# A nanobody against a Rhodobium surface antigen domain-containing protein

The surface covered by the nanobody spanned an acid-rich helix, a second helix running into a strand, and several neighbouring loops. It belonged to a surface antigen domain-containing protein from Rhodobium, of which the sequence below may be a single domain. All structures and changes in binding described here were computed, not measured.

Target sequence: MTIRHHPFATALLVAASLGLAGCSGEPDEDDMEEALRRDPMMSRLAEVTANQPVPQGRETTAEAYLDSLSVNKSGCAEARGAPGYVCDFKMTIGTNRSNMRSDRPGKGRFFQADDGWTYQEMR

Starting nanobody (VHH), numbered sequentially like the target: QVQLVESGGGSAQPGGSLRLSCAVSGSTRGVKEAGWFRQAPGKQRELVARISKRRKKTNYADSVKGRFTISRDNGWNTVYLQSNSLKPEDSAVYYCNVRAFDPDTFGTEDYWGQGTQVTVSS

Modelled complex:
């Protein structure tokens, strides 16, 4: 039996309406993961990686590789001259058994576009 | 490597409410989505509600739309099902499900709780 999973989501973030959980309009870690997952460089990396077997001969998919993505938010400040927030973060992607899994610092602008949170790398 | 424990089940009158909780232990960094399923005697397990991390999207079975609300805390340590306007047909064992990345298998896996009984008087 296959339990159907719904891989897509449409998020409408209305921080000021009913969600009074202290949301300041900054992206949270889930929003940042969404944005990074949609980054074209991340998508290309996932596709390249998906064709490499893991050490035990298991194949992976681009989706499985992207599912390993994790973000720790360090902080955000409002962007200057552009919408959104410039955030510092650490991210990991891949597994402990590959050279691609590490905590890596990142910095960039996160903003909401019509189709979701979007990331623009800085530096 | 998550473990799930449901609570908040029990008996209710028609039109009543119950709030189900699913405590998620272990590392929640890999959680991709969570859901509630139910199984009545002699029936197959069916989806009730789902909430995904990506785009924070929710999805509901037609039979519960407008009556049930799925939610979770910011860390995905607890997943809730607020079940309002209960009907006798809602009687079932309710199961929490989490889909989470498991670094041991290098894939996203389904995890299940042991279930909590909801009984609505007829």
């Amino acid at each position: 039996m296959t339990i159907r999973h719904h891989p897509f989501a449409t998020a409408l973030l209305v921080a000021a309406s009913l969600g009074l959980a202290g949301c300041s309009g900054e992206p949270d870690e889930d929003d940042m993961e969404e944005a990074l997952r949609r980054d074209p460089m991340m998508s290309r990396l996932a596709e390249v990686t998906a064709n490499q077997p893991v050490p035990q001969g298991r194949e992976t998919t681009a989706e499985a590789y992207l599912d390993s993505l994790s973000v720790n938010k360090s902080g955000c400040a409002e962007a200057r001259g552009a919408p959104g927030y410039v955030c510092d973060f650490k991210m990991t992607i891949g597994t402990n058994r590959s050279n691609m899994r590490s905590d890596r610092p990142g910095k960039g602008r996160f903003f909401q576009a019509d189709d979701g949170w979007t990331y623009q790398e800085m530096r | 490597q998550v473990q799930l424990v449901e609570s908040g089940g029990g008996s209710a009158q028609p039109g009543g409410s119950l709030r189900l909780s699913c405590a998620v232990s272990g590392s929640t960094r890999g959680v991709k989505e969570a859901g509630w399923f139910r199984q009545a005697p002699g029936k197959q397990r069916e989806l009730v509600a789902r909430i995904s991390k990506r785009r924070k999207k929710t999805n509901y079975a037609d039979s519960v739309k407008g009556r049930f609300t799925i939610s979770r805390d910011n860390g995905w340590n607890t997943v809730y099902l607020q079940s309002n306007s209960l009907k006798p047909e809602d009687s079932a064992v309710y199961y929490c499900n989490v889909r989470a990345f498991d670094p041991d298998t290098f894939g996203t896996e389904d995890y299940w709780g042991q279930g909590t009984q909801v009984t609505v008087s007829s």

Each round mutated the baseline, meaning the best nanobody so far, in its binding loops (CDR1, CDR2 and CDR3).

## CDR1 and CDR3 around the second helix

Round 1 made G30Q in CDR1. The starting design could not be placed reliably on the target, so Gly30 had no assignable contacts. The mutant ranked better and became the baseline. Gln30 only grazed target Asp67, Ser68, Ser70 and Arg101, so the gain may have come from replacing a flexible glycine and steadying the loop.

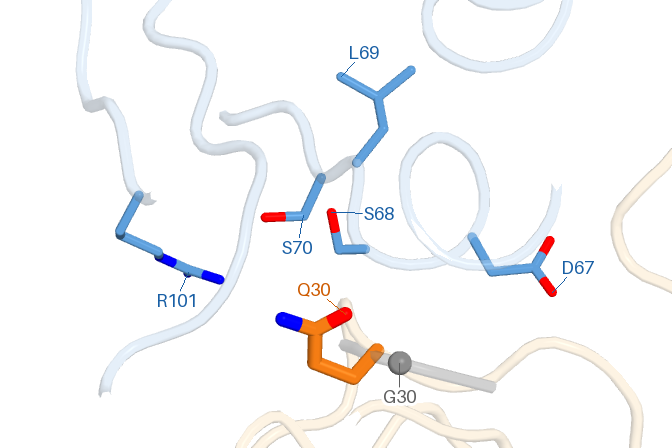
G30Q near target Asp67, Ser68, Ser70 and Arg101, with the old side chain gray, the new one orange and target residues blue. Throughout, dashed lines are the polar contacts of just the one model drawn; the discussion ignores those that don't recur across predictions.

Round 2 tried F106Q in CDR3, where the phenylalanine lay against target Thr60, Ala64, Tyr65, Gly94 and Thr95. The ranking hardly moved, and the baseline stayed. Gln106 rested against target Arg58 and Thr95 and hydrogen-bonded to the latter, which perhaps offset the lost ring contacts.

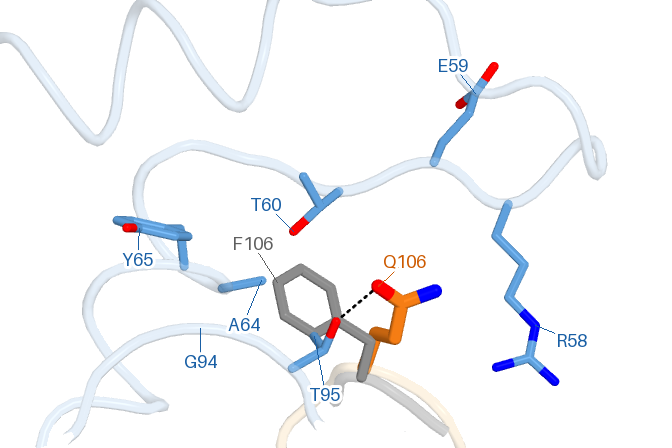
F106Q with target Arg58, Thr60, Ala64, Tyr65 and Thr95.

## CDR2, the acidic helix and neighbouring contacts

In round 3, R55G removed a CDR2 side chain in light contact with target Glu34 and Asp115. Predicted affinity was far lower, and the nanobody no longer had a dependable placement. Such slight contacts did not explain so large a loss.

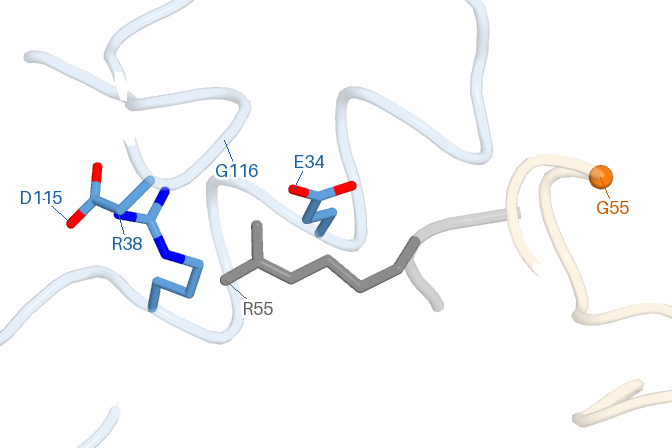
R55G laid onto the earlier design's pose, with target Glu34, Arg38 and Asp115.

Round 4 combined S52I, R54I and F101L. Ser52 had no lasting partner, Arg54 lay against target Arg37 and formed a salt bridge with Glu63, and Phe101 covered target Asp67 and Ser68. The combination ranked far worse. Its position on the target was uncertain, and no mutation could be singled out as the cause.

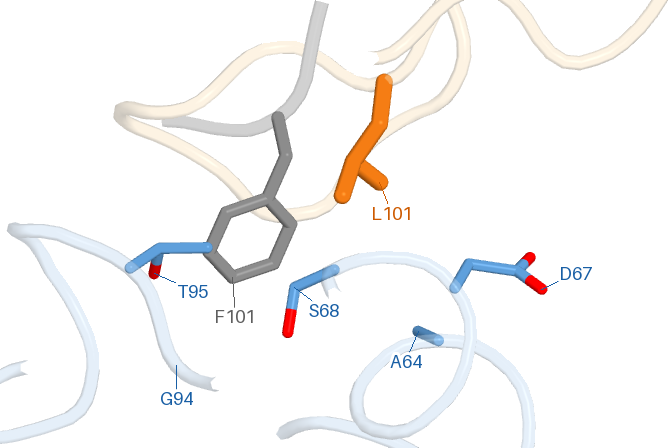
F101L with target Ala64, Asp67, Ser68 and Thr95.

Round 5 brought R29L, R54K, K56R and T105V. Arg29 had formed salt bridges with target Glu29, Asp30 and Glu33, Arg54 with target Glu63, and Lys56 with target Asp28 and Asp31, while Thr105 brushed target Arg58. This design ranked far worse and had no well-defined binding mode. Removing the charge at binder position 29 was a plausible cause, though it was not tested alone.

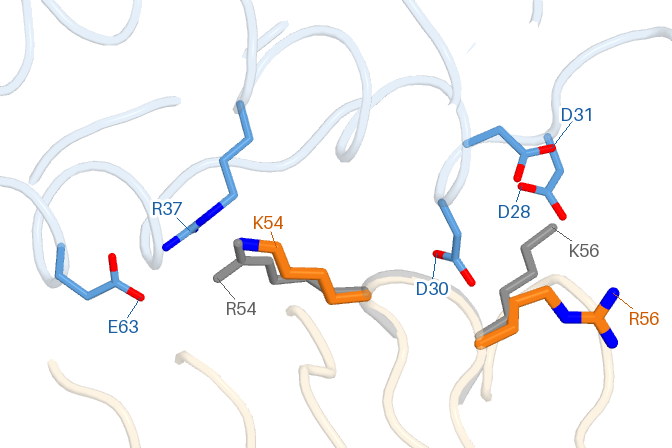
K56R and R54K laid onto the earlier design's pose, with target Asp28, Asp31, Arg37 and Glu63.

Round 6 made R54I by itself, replacing the arginine that paired with target Glu63 and sat close to the like charge of target Arg37. Predicted affinity was higher, and the mutation joined the baseline. Ile54 leaned against target Glu34. Relief of charge repulsion probably outweighed the lost salt bridge, and the result suggested that the loss in round 4 had involved S52I or F101L.

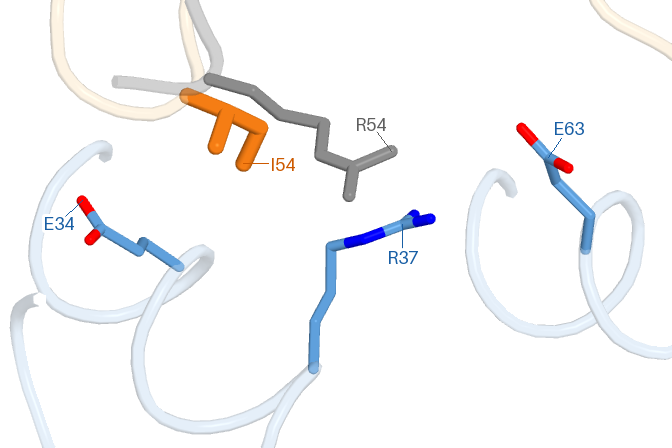
R54I with target Glu34, Arg37 and Glu63.

## Contacts across both helices and the strand

Round 7 introduced F106E, where the ring had contacted target Thr60, Ala64, Tyr65, Gly94 and Thr95. It ranked worse. Glu106 kept only the contact with target Thr95, and its charge was probably a poor match for this largely uncharged patch.

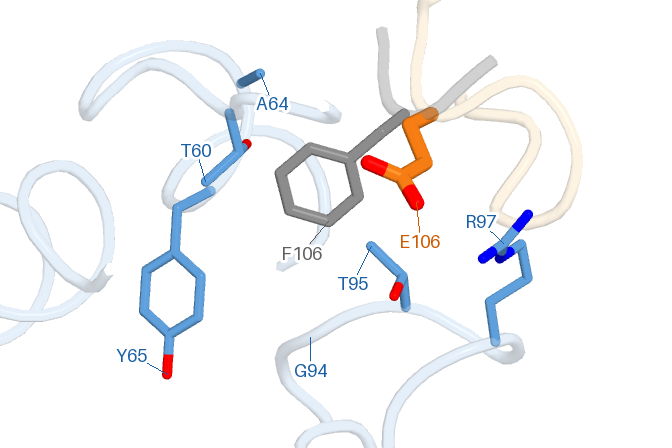
F106E with target Thr60, Ala64, Tyr65, Gly94 and Thr95.

R29N, I54N, F101H and T108S came together in round 8. Arg29 had paired with target Glu29 and Asp30, Ile54 had touched target Glu34, Phe101 had covered target Asp67 and Ser68, and Thr108 had hydrogen-bonded to that same aspartate. Predicted affinity was much lower. No reliable placement emerged, possibly because contacts with both helices were disturbed at once.

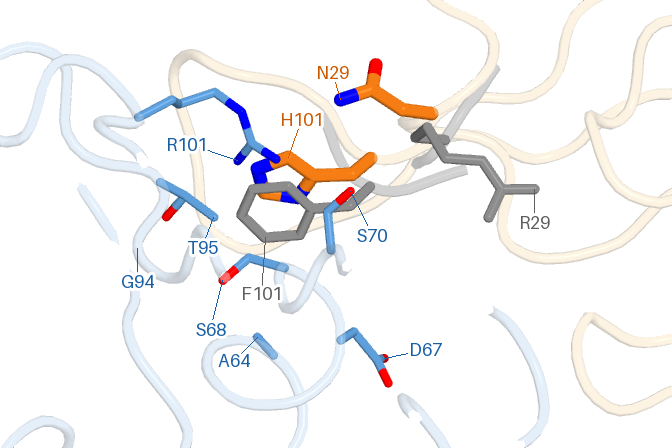
F101H and R29N with target Ala64, Asp67, Ser68 and Ser70.

Round 9 tested Q30Y, S52E and F101L. Gln30 had skimmed target Asp67 through Ser70 and Arg101, Ser52 still lacked a partner, and Phe101 lay over target Asp67 and Ser68. The mutant ranked far worse and could not be positioned with confidence. It shared F101L with round 4, but both rounds also changed Ser52, so the cause stayed open.

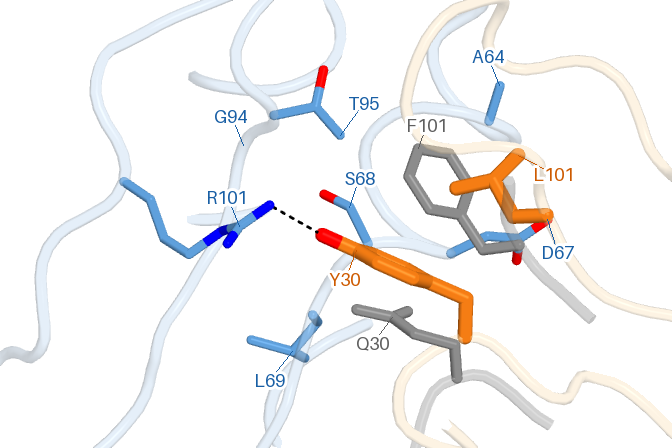
F101L and Q30Y with target Asp67, Ser68, Leu69 and Arg101.

Round 10 made R29K, R55G and P103S. Arg29 had salt bridges to target Glu29 and Asp30, Arg55 paired with target Glu34 and bonded to the Asp115 backbone, and the Pro103 backbone hydrogen-bonded to target Thr95. The design ranked better, and all three mutations were carried forward.

Lys29 kept the bridge to target Glu29 and added hydrogen bonds to the strand, at the Val71 backbone and Asn72. Gly55 bonded to target Glu34 through its own backbone, while Ser103 only brushed target Thr95. Binder Ile54 spread onto target Glu33 and Arg37 as binder Lys53 lost its packing against Glu33. Since R55G alone had been costly in round 3, its effect apparently depended on the surrounding sequence, perhaps on Ile54.

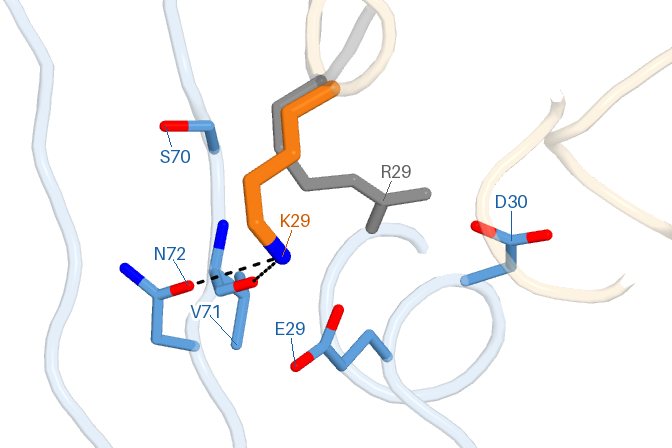
R29K with target Glu29, Asp30, Val71 and Asn72.

## CDR3 and the target loops

Round 11 applied F106Q to this baseline, in which Phe106 touched target Thr60, Ala64, Tyr65, Ser68, Gly94 and Thr95. Predicted affinity was far lower, and the placement became unreliable. The same mutation had been neutral in round 2, so this baseline may have depended more on the ring.

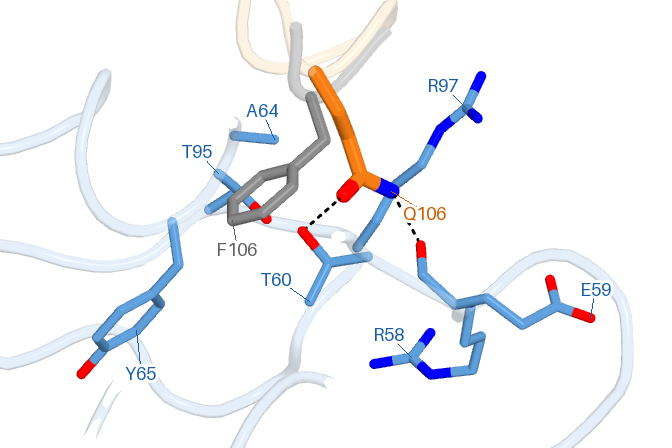
F106Q with target Thr60, Ala64, Tyr65, Thr95 and Arg97.

Round 12 combined I54W, F101H, S103Y and T105D. Ile54 had nestled against target Glu33, Glu34 and Arg37, and Phe101 against target Asp67 and Ser68. Ser103 and Thr105 had lightly met target Thr95 and Arg58, respectively. The result ranked far worse, with no settled binding mode. The bulk of tryptophan or tyrosine may have crowded the interface, but the effects could not be separated.

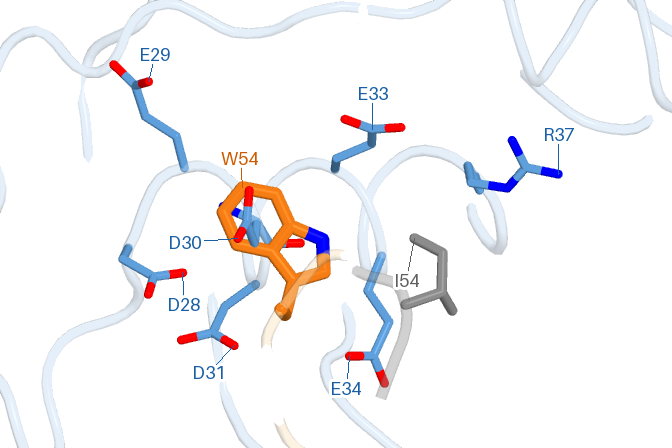
I54W laid onto the earlier design's pose, with target Asp30, Glu33, Glu34 and Arg37.

In round 13, D104H replaced an aspartate with no consistent target contact. Predicted affinity was essentially unchanged, and the baseline kept Asp104. His104 just reached target Pro55 and Gln56, suggesting that the position contributed little in this design.

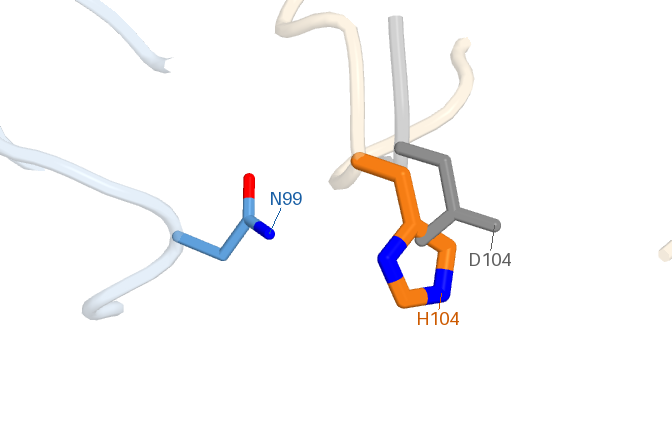
D104H with target Asn99.

Round 14 made F101Q, S103L, F106Q and E109Y. Phe101 had covered target Asp67 and Ser68, Ser103 had grazed target Thr95, and Phe106 had occupied the patch around target Thr60, Ala64 and Thr95. Glu109 had no regular partner. This design ranked better and became the baseline.

Gln101 retained the old contacts and hydrogen-bonded to the backbone of target Ala64 and Ser68. Leu103 settled against target Ser68, Thr95 and Asn96, with a backbone-to-backbone bond to Asn96. Gln106 bonded to target Thr60, Thr95 and the Glu59 backbone, while Tyr109 found no steady contact. Binder Asp104 gained a hydrogen bond to target Asn96.

In exchange, binder Lys32 lost its links to target Glu33 and Leu69 and came near the like charge of Arg37, and binder Lys53 lost a salt bridge to target Asp30. The new CDR3 hydrogen bonds probably outweighed these costs. F106Q alone had been damaging on the same baseline, so the mutations appeared to cooperate.

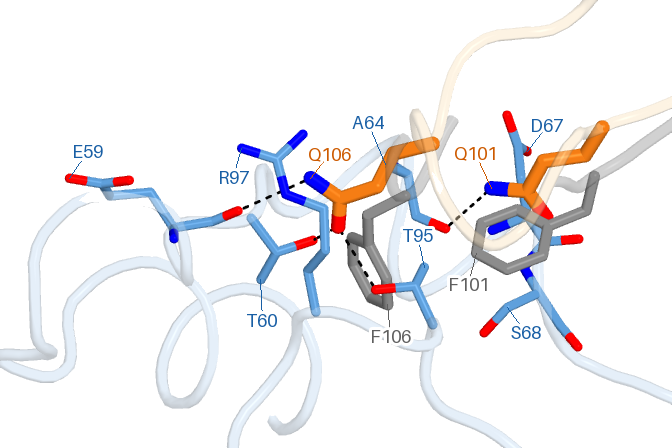
F106Q and F101Q with target Glu59, Thr60, Ala64, Ser68 and Thr95.

Round 15 tried D104H with Asp104 now hydrogen-bonded to target Asn96. It ranked far worse, and the complex could not be modelled with confidence. Dispensable in round 13, the aspartate had seemingly become part of the network holding CDR3 in place.

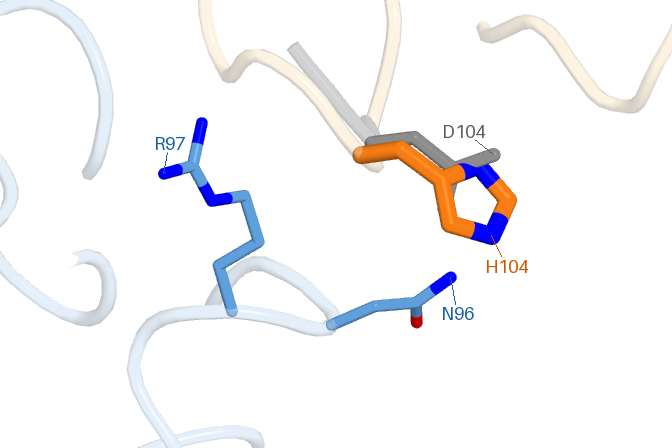
D104H with target Asn96 and Arg97.

Round 16 introduced Q30V, E33Y, Q101L and Q106L. Gln30 had skimmed target Asp67, Ser68 and Ser70, and binder Glu33 had no stable contact. Gln101 had bonded to target Ala64 and Ser68, and Gln106 to target Glu59, Thr60 and Thr95. Predicted affinity was much lower.

Leu101 still covered target Asp67 and Ser68, and Leu106 touched only target Thr95, but neither supplied the hydrogen bonds. Val30 grazed target Asp67, and Tyr33 had no partner. Binder Lys29 also lost its salt bridge and strand bonds, although binder Lys32 and Lys53 gained bridges to target Asp67 and Asp30, respectively. Losing the glutamine amides was a likely contributor, though not isolated.

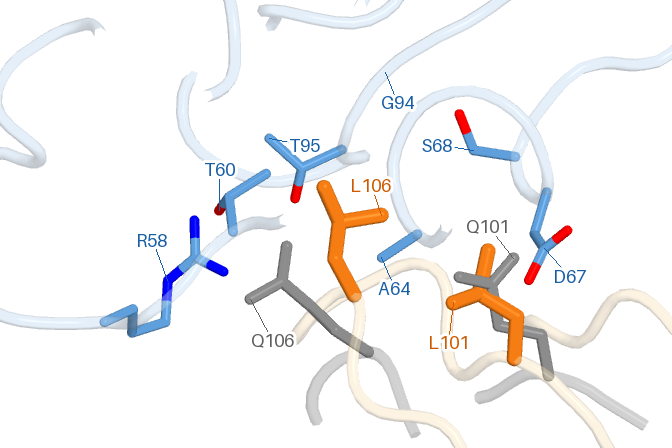
Q106L and Q101L with target Thr60, Ala64, Asp67, Ser68 and Thr95.

Round 17 combined V31I, D104H and T108D. Val31 had no persistent contact, Asp104 bonded to target Asn96, and Thr108 brushed target Asp67. The mutant ranked far worse and lacked a reliable placement. D104H alone had sufficed for such a loss in round 15, and Asp108 may have added repulsion from target Asp67.

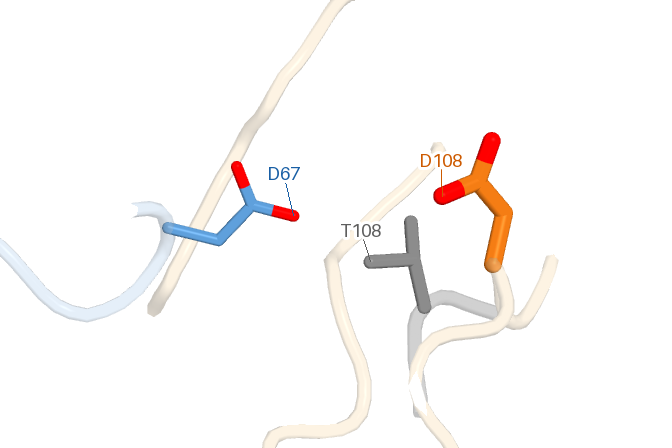
T108D laid onto the earlier design's pose, with target Asp67.

## The whole interface

The round 14 design was the best overall, carrying R29K, G30Q, R54I, R55G, F101Q, P103L, F106Q and E109Y. It ranked far better than the start, and its predicted interface was moderately confident.

Final nanobody: QVQLVESGGGSAQPGGSLRLSCAVSGSTKQVKEAGWFRQAPGKQRELVARISKIGKKTNYADSVKGRFTISRDNGWNTVYLQSNSLKPEDSAVYYCNVRAQDLDTQGTYDYWGQGTQVTVSS

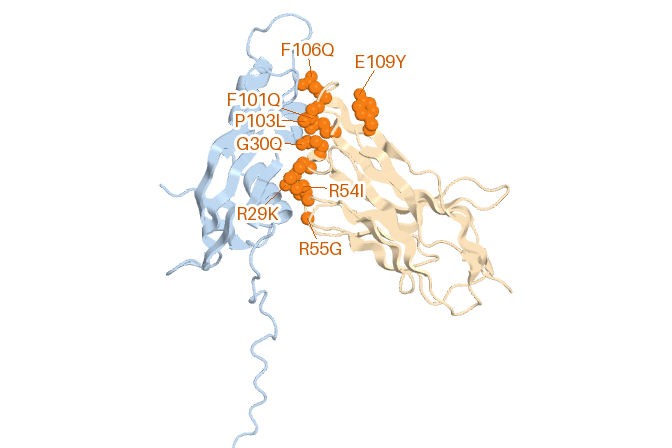
The final complex, with the target pale blue, the binder pale orange and side chains that differ from the start as orange spheres.

The predictions favored positive side chains facing the acidic stretch: binder Lys29, Lys53, Lys56 and framework Arg72 paired with target Asp28 through Asp31 and Glu33, and framework Trp76 hydrogen-bonded to target Asp30. Binder position 54 was an exception, with isoleucine preferred to arginine beside target Arg37. Glutamine was preferred to glycine at binder position 30.

Against the second helix and the loops, the predictions favored a CDR3 set that worked together: hydrogen-bonding glutamines at 101 and 106, leucine for packing at 103, and aspartate at 104. They disfavored glutamate at 106 and, once that set was present, histidine at 104. Combinations that removed the positive charge at binder position 29 or replaced both CDR3 glutamines with leucine were also disfavored.